# Reading a Binder Interface, One Replacement at a Time

The surface covered here is a broad face of β-strands with a nonpolar middle and charged, polar edges. It belongs to the target, a beta-lactamase-inhibitor-like PepSY-like domain-containing protein from Bacteria. The binder is a 94-residue helical miniprotein.

Target sequence: MKKNFVFAFLFTLVVSGSAFANDPVGVSSVVKQSFEREFAGAQAISWEVVAQNSIYHAAFVYNGERLNAYFDSEGTLLATGRYVKQESLPLLAVRALQERYGNLNVVETIEFVTGSQTSYIVKLENEKIKMFVQAYGDGSTTVLKKDKKNSVAKL

Starting binder sequence: MSKERKKEIKKEIKKYMKEMQKAFENDDDPDPLYEAMKEYLEEALEEAEEEGDEDGAKELRQILALLEAFRYLFKNNGDFNPFLFVLLQALLLQ

Modelled complex:
């Protein structure tokens, strides 16, 4: 079943009033207006409720890049995430990752901005382990999650 | 709530977050920590509401809602969402 609502599916959910007068995801006009103000010209917009009536996530294309944005119910932009290349990380972050986790391959790097702070969420792995690490421009790092690999997936 | 009480609440929540991060690093079950943190946050939220601290209550509701969303995704999908975890930490630094 697709996450996007179709009209017949919305009918089954007893959508009151009209088919699309209210967004089935429950994203208010305040949040949508804030999104349009922040990301004018965004395309392929997909909304997700992260926490009912509190936190909303938009996934979209902006200037040819895939972005993620998080909003509260009042339309405050809480965070943005952007996929970046490993080479785009600040020099001290690159050094720290190599020094501390050089035995792992960088699989994915996301620039994550919360308020006035920028950090980089990095997925690292090799044959034995998978990790998520948060790195900063000053070279500090912290491990967010570490999983040992084996013949059976584990979570 | 007083500034001193708000500092205490944030310190305790940061302690839970640090213990939760250790659980994730060691591949331990974080659920007892979720429950303890949730109960603490709910008590703090009730306190803020009774005192008429609307800004404090709003902040605590955001933290609680995000914690519950993170827990839901982890328990139901087995999915550690690093963005939600980092966002939760960021709200605590305000």
């Amino acid at each position: 079943m697709k996450k996007n609502f179709v009209f017949a599916f919305l009918f089954t959910l007893v959508v009151s009033g009209s088919a699309f007068a209210n967004d089935p995801v429950g994203v208010s006009s305040v949040v949508k207006q804030s999104f349009e103000r922040e990301f004018a010209g965004a395309q392929a917009i997909s909304w997700e409720v992260v926490a009912q009536n509190s936190i909303y996530h938009a996934a979209f294309v902006y200037n040819g890049e895939r972005l993620n944005a998080y909003f509260d119910s009042e339309g405050t932009l809480l965070a943005t995430g952007r996929y970046v290349k490993q080479e785009s990380l600040p020099l001290l972050a690159v050094r720290a990752l190599q020094e501390r986790y050089g035995n792992l391959n960088v699989v994915e790097t996301i620039e994550f901005v919360t308020g006035s702070q920028t950090s980089y969420i990095v997925k690292l792995e090799n044959e034995k382990i998978k990790m998520f690490v948060q790195a900063y421009g000053d070279g500090s790092t912290t491990v967010l999650k570490k999983d040992k690999k084996n013949s059976v997936a584990k979570l | 709530m007083s500034k001193e009480r708000k500092k205490e609440i944030k310190k305790e929540i940061k302690k839970y977050m640090k213990e939760m991060q250790k659980a994730f690093e060691n591949d331990d079950d974080p659920d007892p920590l979720y429950e303890a943190m949730k109960e603490y946050l709910e008590e703090a939220l009730e306190e803020a509401e009774e005192e008429g601290d609307e800004d404090g209550a709003k902040e605590l509701r955001q933290i609680l809602a995000l914690l519950e969303a993170f827990r839901y995704l982890f328990k139901n999908n087995g999915d550690f969402n690093p963005f939600l975890f980092v966002l939760l930490q960021a709200l605590l630094l305000q």

On the target, Ile55, Tyr70, Phe112, Ile121 and Phe132 supply much of the nonpolar surface, while Glu48, Asp72, Glu74, Lys145 and Asp147 bring charge. The binder's helix 4 lays Phe83, Leu84, Val86 and Leu87 over the middle. Helix 3 adds Leu66 and Ala69, and a salt bridge from Lys58 to the target's Glu74. Helix 1 runs along the target strand holding Thr142 to Lys146, where Gln21 hydrogen-bonds to Thr142 and to the backbone of Val143.

Structures and outcomes alike are computed, not measured: each binding change reflects how a structure prediction model scores that variant's interface. Each candidate is built on the template, the best design so far, and replaces it only if predicted to bind better.

## 1. Q21M + G78I + Q89S

The Q21M + G78I + Q89S change, in helix 1, a loop and helix 4, seems to hurt predicted binding, and the template stays. Gln21 loses both hydrogen bonds, and Met21 keeps only slight contact with the target's Leu144. Residue 78 has no steady target contact before or after, and residue 89 is marginal in both forms. The likeliest reason is that methionine's side chain cannot replace glutamine's hydrogen bonds, though the three replacements are not separated.

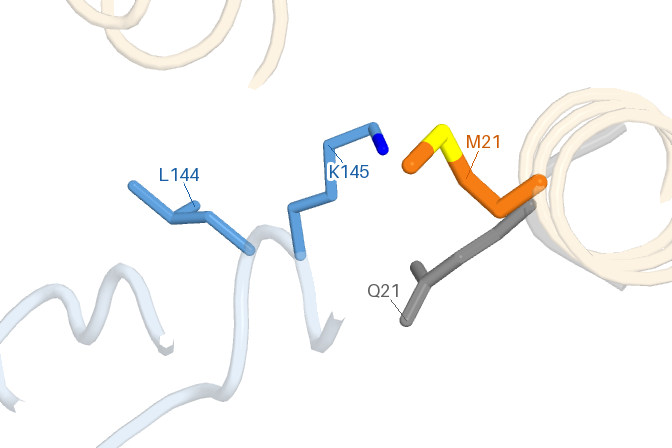
Q21M near the target's Leu144 and Lys145, with the old side chain gray, the new one orange and the target's residues blue. Each close-up shows one of several predicted models, with close polar atoms joined by dashes; the text goes by what most predictions agree on, which may be fewer bonds.

## 2. Q62R

Effect on predicted affinity, Q62R: none expected. The template is kept. In helix 3, Gln62 hydrogen-bonds to the target's Asp72; Arg62 makes a salt bridge to the same residue. Arginine's positive charge suits an aspartate, but here one polar contact seems merely to stand in for another.

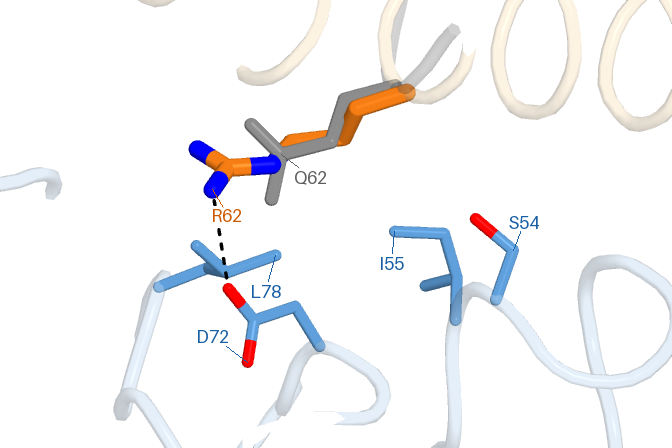
Q62R beside the target's Ser54, Ile55, Asp72 and Leu78.

## 3. L84W

Once the L84W variant is considered, binding of the binder to the target is expected to decrease relative to the template, which remains in place. Leu84, in helix 4, rests against the target's Val50. Trp84 reaches Val50, Ile55 and Tyr70, yet the modelled pose shifts and Leu87 loses Leu78. Tryptophan's bulk may be what disturbs the fit, so more contact at one position need not mean a better interface.

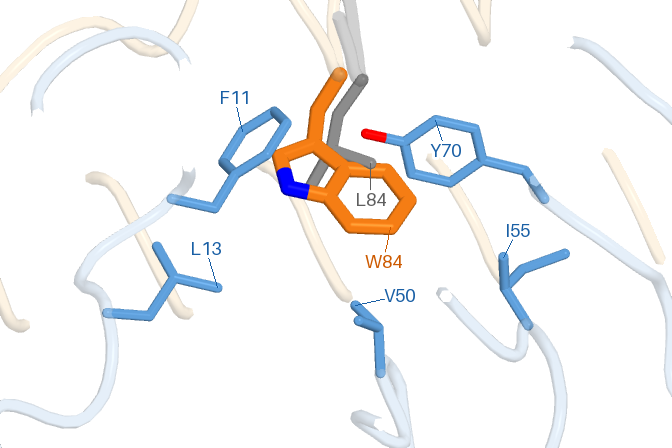
L84W among the target's Phe11, Leu13, Val50, Ile55 and Tyr70.

## 4. A65M + G78W + V86L

Binding-wise, the A65M + G78W + V86L variant is predicted to be impaired, and the template stands. Met65, in helix 3, now lies against the target's Gln52, Trp78 finds no steady partner, and Leu86 touches the same four residues as Val86: Phe112, Ile121, Gln134 and Leu144. The pose shifts, however, and both the Lys58 salt bridge to Glu74 and the Gln62 hydrogen bond to Asp72 disappear. Those polar losses may contribute, but no single replacement can be blamed.

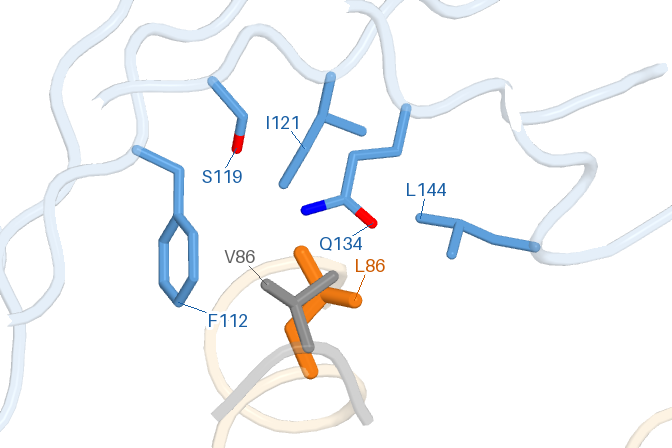
V86L facing the target's Phe112, Ser119, Ile121, Gln134 and Leu144.

## 5. V86F

The V86F change, alone in helix 4, seems to hurt predicted binding; the template is unchanged. Val86 sits against the target's Phe112, Ile121, Gln134 and Leu144. Phe86 keeps Phe112 and Gln134 and adds Thr114, but gives up Ile121 and Leu144, while neighboring Phe83 also loses Ile121. The larger aromatic ring probably fits this spot less well than compact valine.

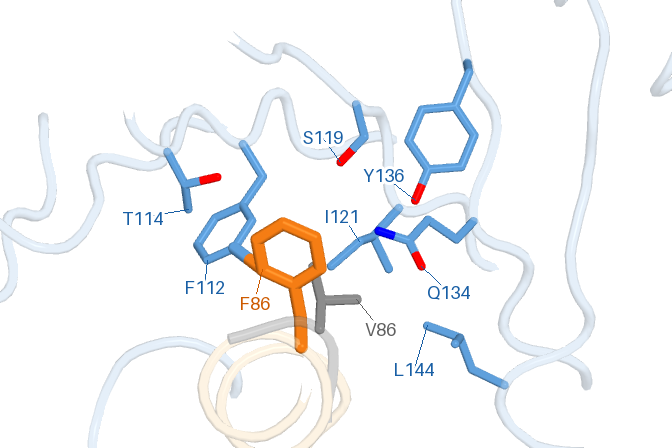
V86F with the target's Phe112, Thr114, Ser119, Ile121, Gln134, Tyr136 and Leu144.

## 6. A90I

Effect on predicted affinity, A90I: detrimental. The template is retained. Residue 90, near the end of helix 4, meets the target's Thr114 both as alanine and as isoleucine, so the contacts do not explain the result. Crowding by the larger side chain is possible, but remains a guess.

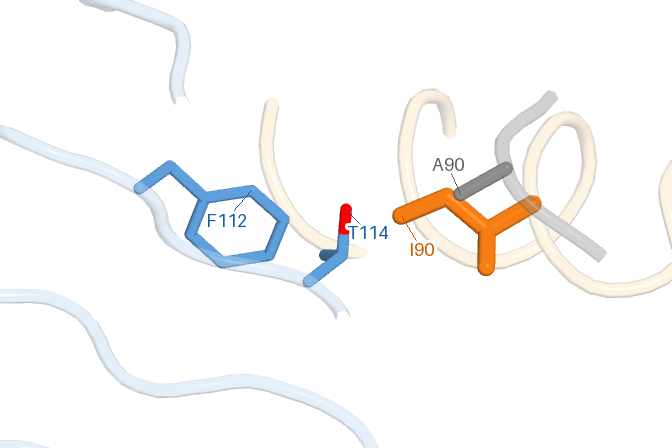
A90I next to the target's Phe112 and Thr114.

## 7. Q62M

Once the Q62M variant is considered, binding of the binder to the target is expected to increase relative to the template, and Q62M is carried forward. The hydrogen bond from Gln62 to the target's Asp72 is gone; Met62 lies against Ile55 instead. A nonpolar side chain plausibly suits this part of helix 3 because it pairs with nonpolar Ile55, whereas the polar link to Asp72 appears to be worth less.

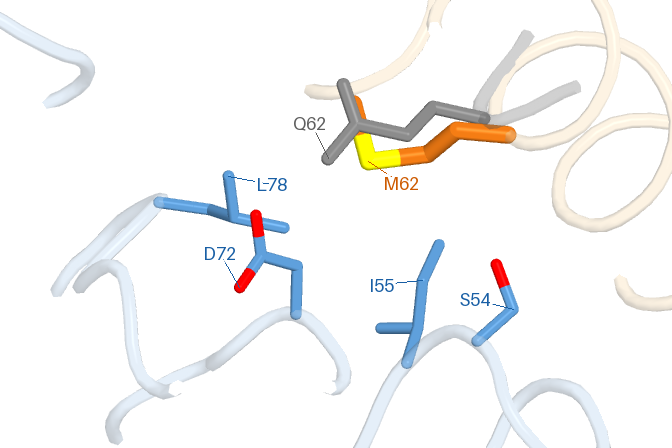
Q62M beside the target's Ser54, Ile55, Asp72 and Leu78.

## 8. E25W

Binding-wise, the E25W variant is predicted to be severely impaired, so the template keeps Glu25. In helix 1, Glu25 rests against the target's Val143; Trp25 moves to Lys146. The pose shifts, Met62 loses Ile55, and the salt bridge from the binder's Asp27 to the target's Lys145 breaks. The bulk of tryptophan probably does not fit where helix 1 runs close to the strand.

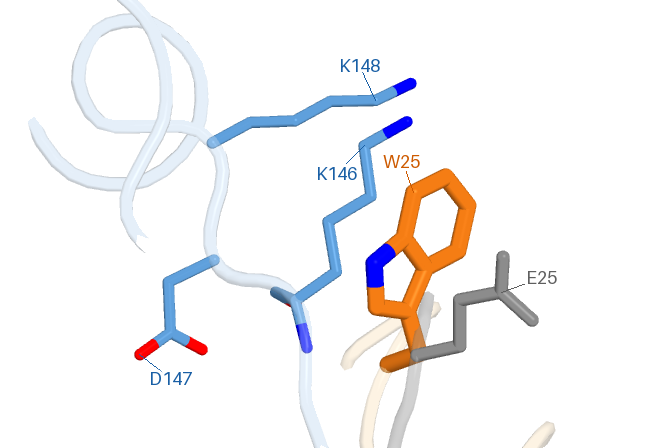
E25W near the target's Lys146, Asp147 and Lys148.

## 9. F80W + P82S + L84M

The F80W + P82S + L84M change, spanning a loop and the start of helix 4, seems to hurt predicted binding badly, and the template stays. In the template, Phe80 touches the target's Phe132, Leu144 and Lys145, Pro82 touches Ile121 and Phe132, and Leu84 touches Val50. The model cannot place the variant with confidence, so there are no reliable new contacts to compare. The fault cannot be assigned to one replacement.

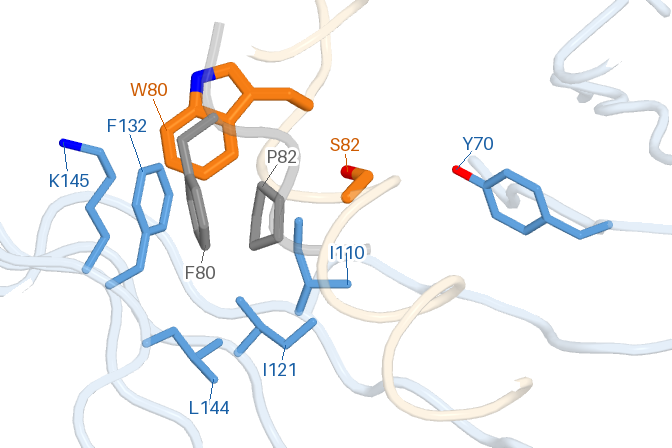
F80W and P82S, laid onto the earlier pose, with the target's Tyr70, Ile110, Ile121, Phe132, Leu144 and Lys145.

## 10. F83Q

Effect on predicted affinity, F83Q: beneficial. Gln83 enters the template. Phe83, in helix 4, lies against the target's Ile110, Phe112 and Ile121. Gln83 keeps the first two and gains hydrogen bonds to Asn68, Tyr70 and Tyr83, while Leu84 now also reaches Tyr70. A likely reason is that glutamine can satisfy polar groups that phenylalanine's ring leaves unpaired.

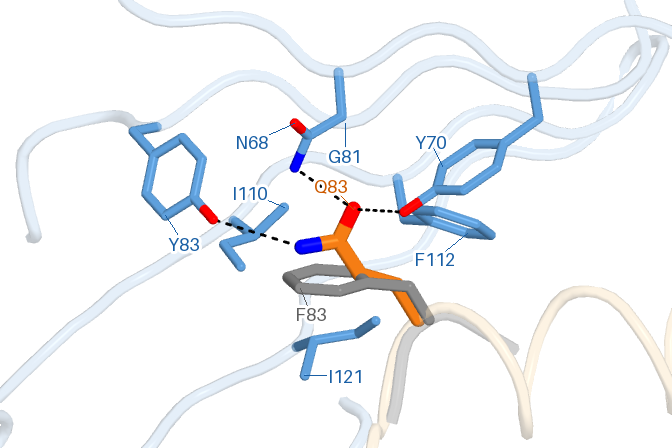
F83Q surrounded by the target's Asn68, Tyr70, Gly81, Tyr83, Ile110, Phe112 and Ile121.

## 11. E25A + Y40F + L73R

Once the E25A + Y40F + L73R variant is considered, binding of the binder to the target is expected to increase relative to the template, and all three replacements are carried forward. Ala25 still touches the target's Val143. Residue 40, in helix 2, has no steady target contact in either form. In helix 3, Leu73 has none, whereas Arg73 forms a salt bridge with Glu48. That pairing of opposite charges may help, but the trial does not divide the credit.

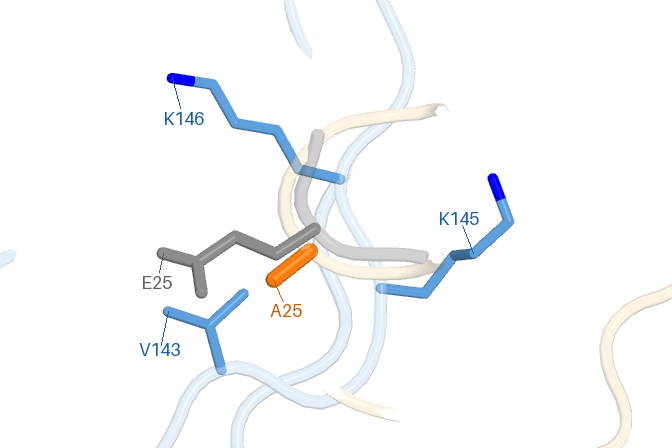
E25A near the target's Val143, Lys145 and Lys146.

## 12. F24M + L33V + A65G

Binding-wise, the F24M + L33V + A65G variant is predicted to be unchanged, and the template stays as it is. Met24, in helix 1, retains both its contact with the target's Lys145 and the backbone hydrogen bonding with Lys146. Residue 33 stays away from the target, and residue 65 makes only marginal contact. Methionine, also large and nonpolar, probably serves much as phenylalanine does here.

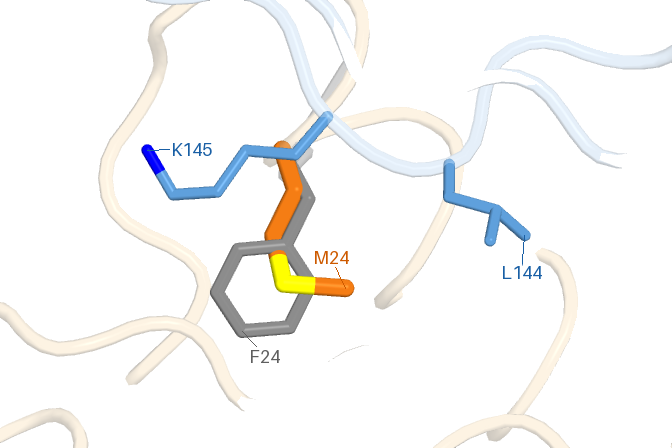
F24M beside the target's Leu144 and Lys145.

## 13. L87R

The L87R change, in helix 4, seems to hurt predicted binding badly; the template keeps Leu87. Leu87 touches the target's Ile55, Tyr70 and Phe112. Arg87 holds Phe112, reaches Leu78 and hydrogen-bonds to Thr114, but loses Ile55 and Tyr70. The new hydrogen bond probably does not repay the cost of a charged group in such nonpolar surroundings.

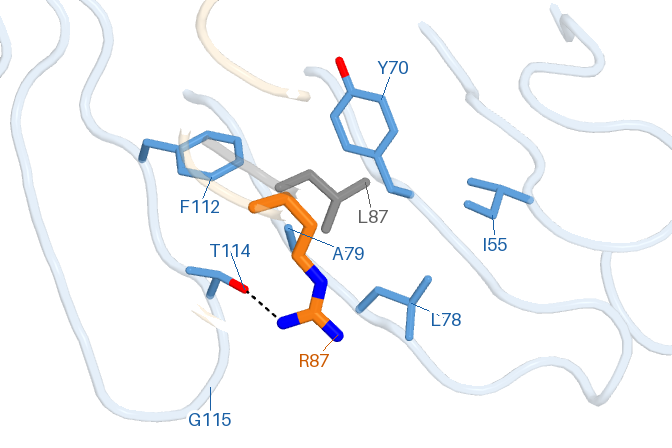
L87R among the target's Ile55, Tyr70, Leu78, Ala79, Phe112, Thr114 and Gly115.

## 14. R73W

Effect on predicted affinity, R73W: detrimental. Arg73 remains in the template. Arg73, in helix 3, holds the target's Glu48 by a salt bridge; Trp73 has no steady contact. Phe74 also loses Lys145, and Leu84 loses Tyr70. Tryptophan carries no charge to pair with Glu48, which is the simplest explanation.

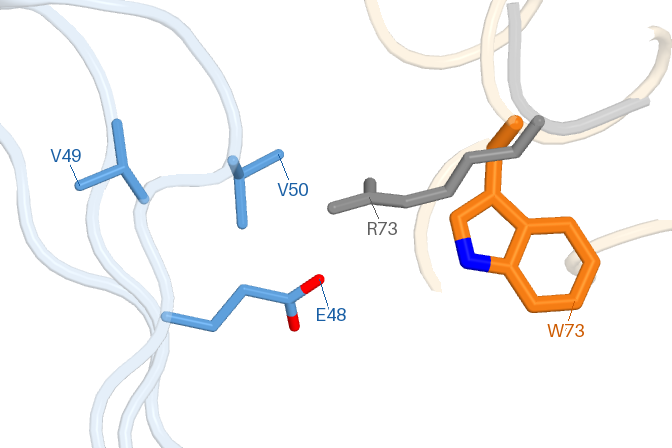
R73W facing the target's Glu48, Val49 and Val50.

## 15. M17L + F24M + E51D

Once the M17L + F24M + E51D variant is considered, binding of the binder to the target is expected to stay level with the template, which is kept. Residues 17 and 51 have no steady target contact in either form. Met24 again preserves the Lys145 contact and the backbone hydrogen bonding with Lys146. The salt bridge from Asp27 to Lys145 is lost, so that bridge may carry little weight.

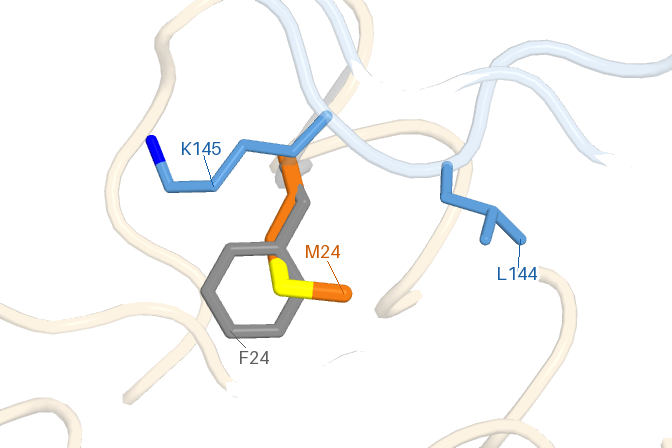
F24M, in this second combination, beside the target's Leu144 and Lys145.

## 16. P82L

Binding-wise, the P82L variant is predicted to be impaired, and the template retains Pro82. At the start of helix 4, Leu82 keeps the target's Ile121 and Phe132 and adds Leu144. Meanwhile Phe80 loses Phe132, and Asp27 loses its salt bridge to Lys145. The displaced aromatic contact may matter, but the contacts give no clear explanation.

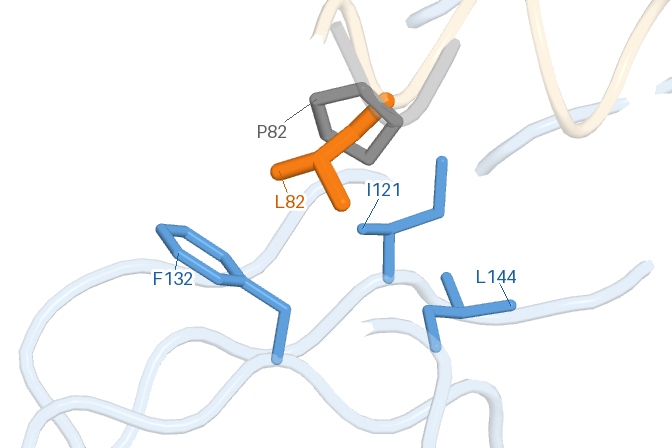
P82L with the target's Ile121, Phe132 and Leu144.

## 17. A25L + A69I + F80S

The A25L + A69I + F80S change seems to hurt predicted binding badly, and the template stands. Leu25 still meets the target's Val143, and Ile69 still meets Val50. Ser80 keeps Lys145 but loses Phe132 and Leu144; Gln21 loses its hydrogen bond to Thr142. Serine is too small and polar to replace phenylalanine's nonpolar contacts, a probable factor, though the larger side chains at 25 and 69 may share the blame.

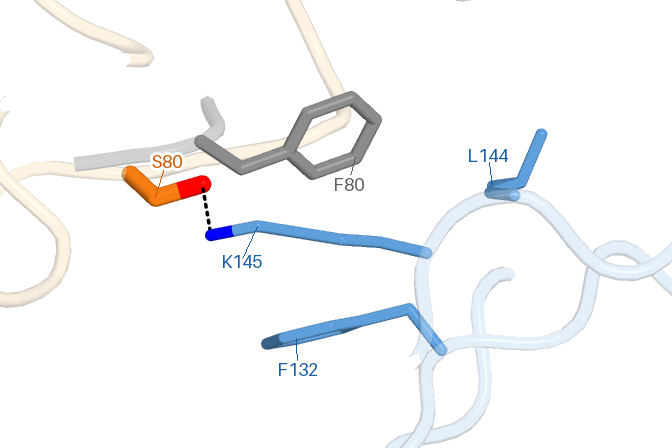
F80S near the target's Phe132, Leu144 and Lys145.

## The final design

The best design is the template left by candidate 11. It carries E25A + Y40F + Q62M + L73R + F83Q and is predicted to bind far better than the start.

Final binder sequence: MSKERKKEIKKEIKKYMKEMQKAFANDDDPDPLYEAMKEFLEEALEEAEEEGDEDGAKELRMILALLEAFRYRFKNNGDFNPQLFVLLQALLLQ

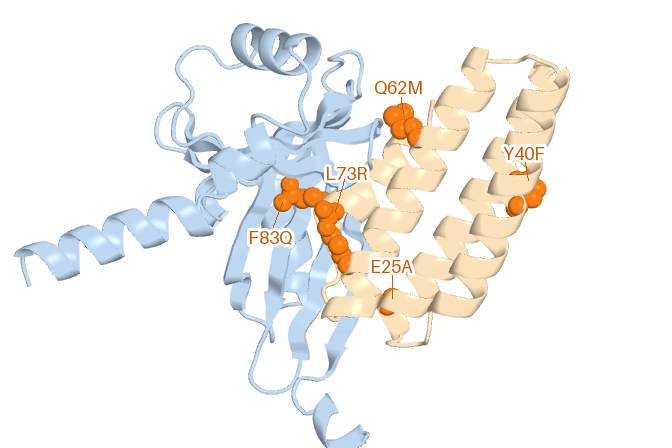
The whole final complex, with the target pale blue, the binder pale orange and the side chains that differ from the start shown as orange spheres.

## What this target wants from a binder

The predictions favor a nonpolar helix 4 that fits closely without excess bulk. Leucine at 87 suits the target's Ile55, Tyr70 and Phe112, and arginine there is strongly disfavored. Valine at 86 is preferred to phenylalanine, leucine at 84 to tryptophan, alanine at 90 to isoleucine, and proline at 82 to leucine. Position 83 is the exception: glutamine, which can hydrogen-bond to Asn68, Tyr70 and Tyr83, is favored over phenylalanine.

On helix 3, position 62 favors methionine against Ile55 over a polar link to Asp72. Arginine at 73 suits Glu48 and is preferred to tryptophan, although its gain over leucine was seen only alongside other replacements.

On helix 1, position 25 should avoid tryptophan; alanine is part of a favorable combination, and leucine of an unfavorable one. Position 24 appears to accept phenylalanine or methionine. Keeping glutamine at 21 and phenylalanine at 80 looks prudent, but the evidence for both comes from combined replacements.

The broader lesson is to match character before adding size: nonpolar side chains over the middle, opposite charge or hydrogen bonding where the target offers a partner, and caution with bulk where the helices already lie close.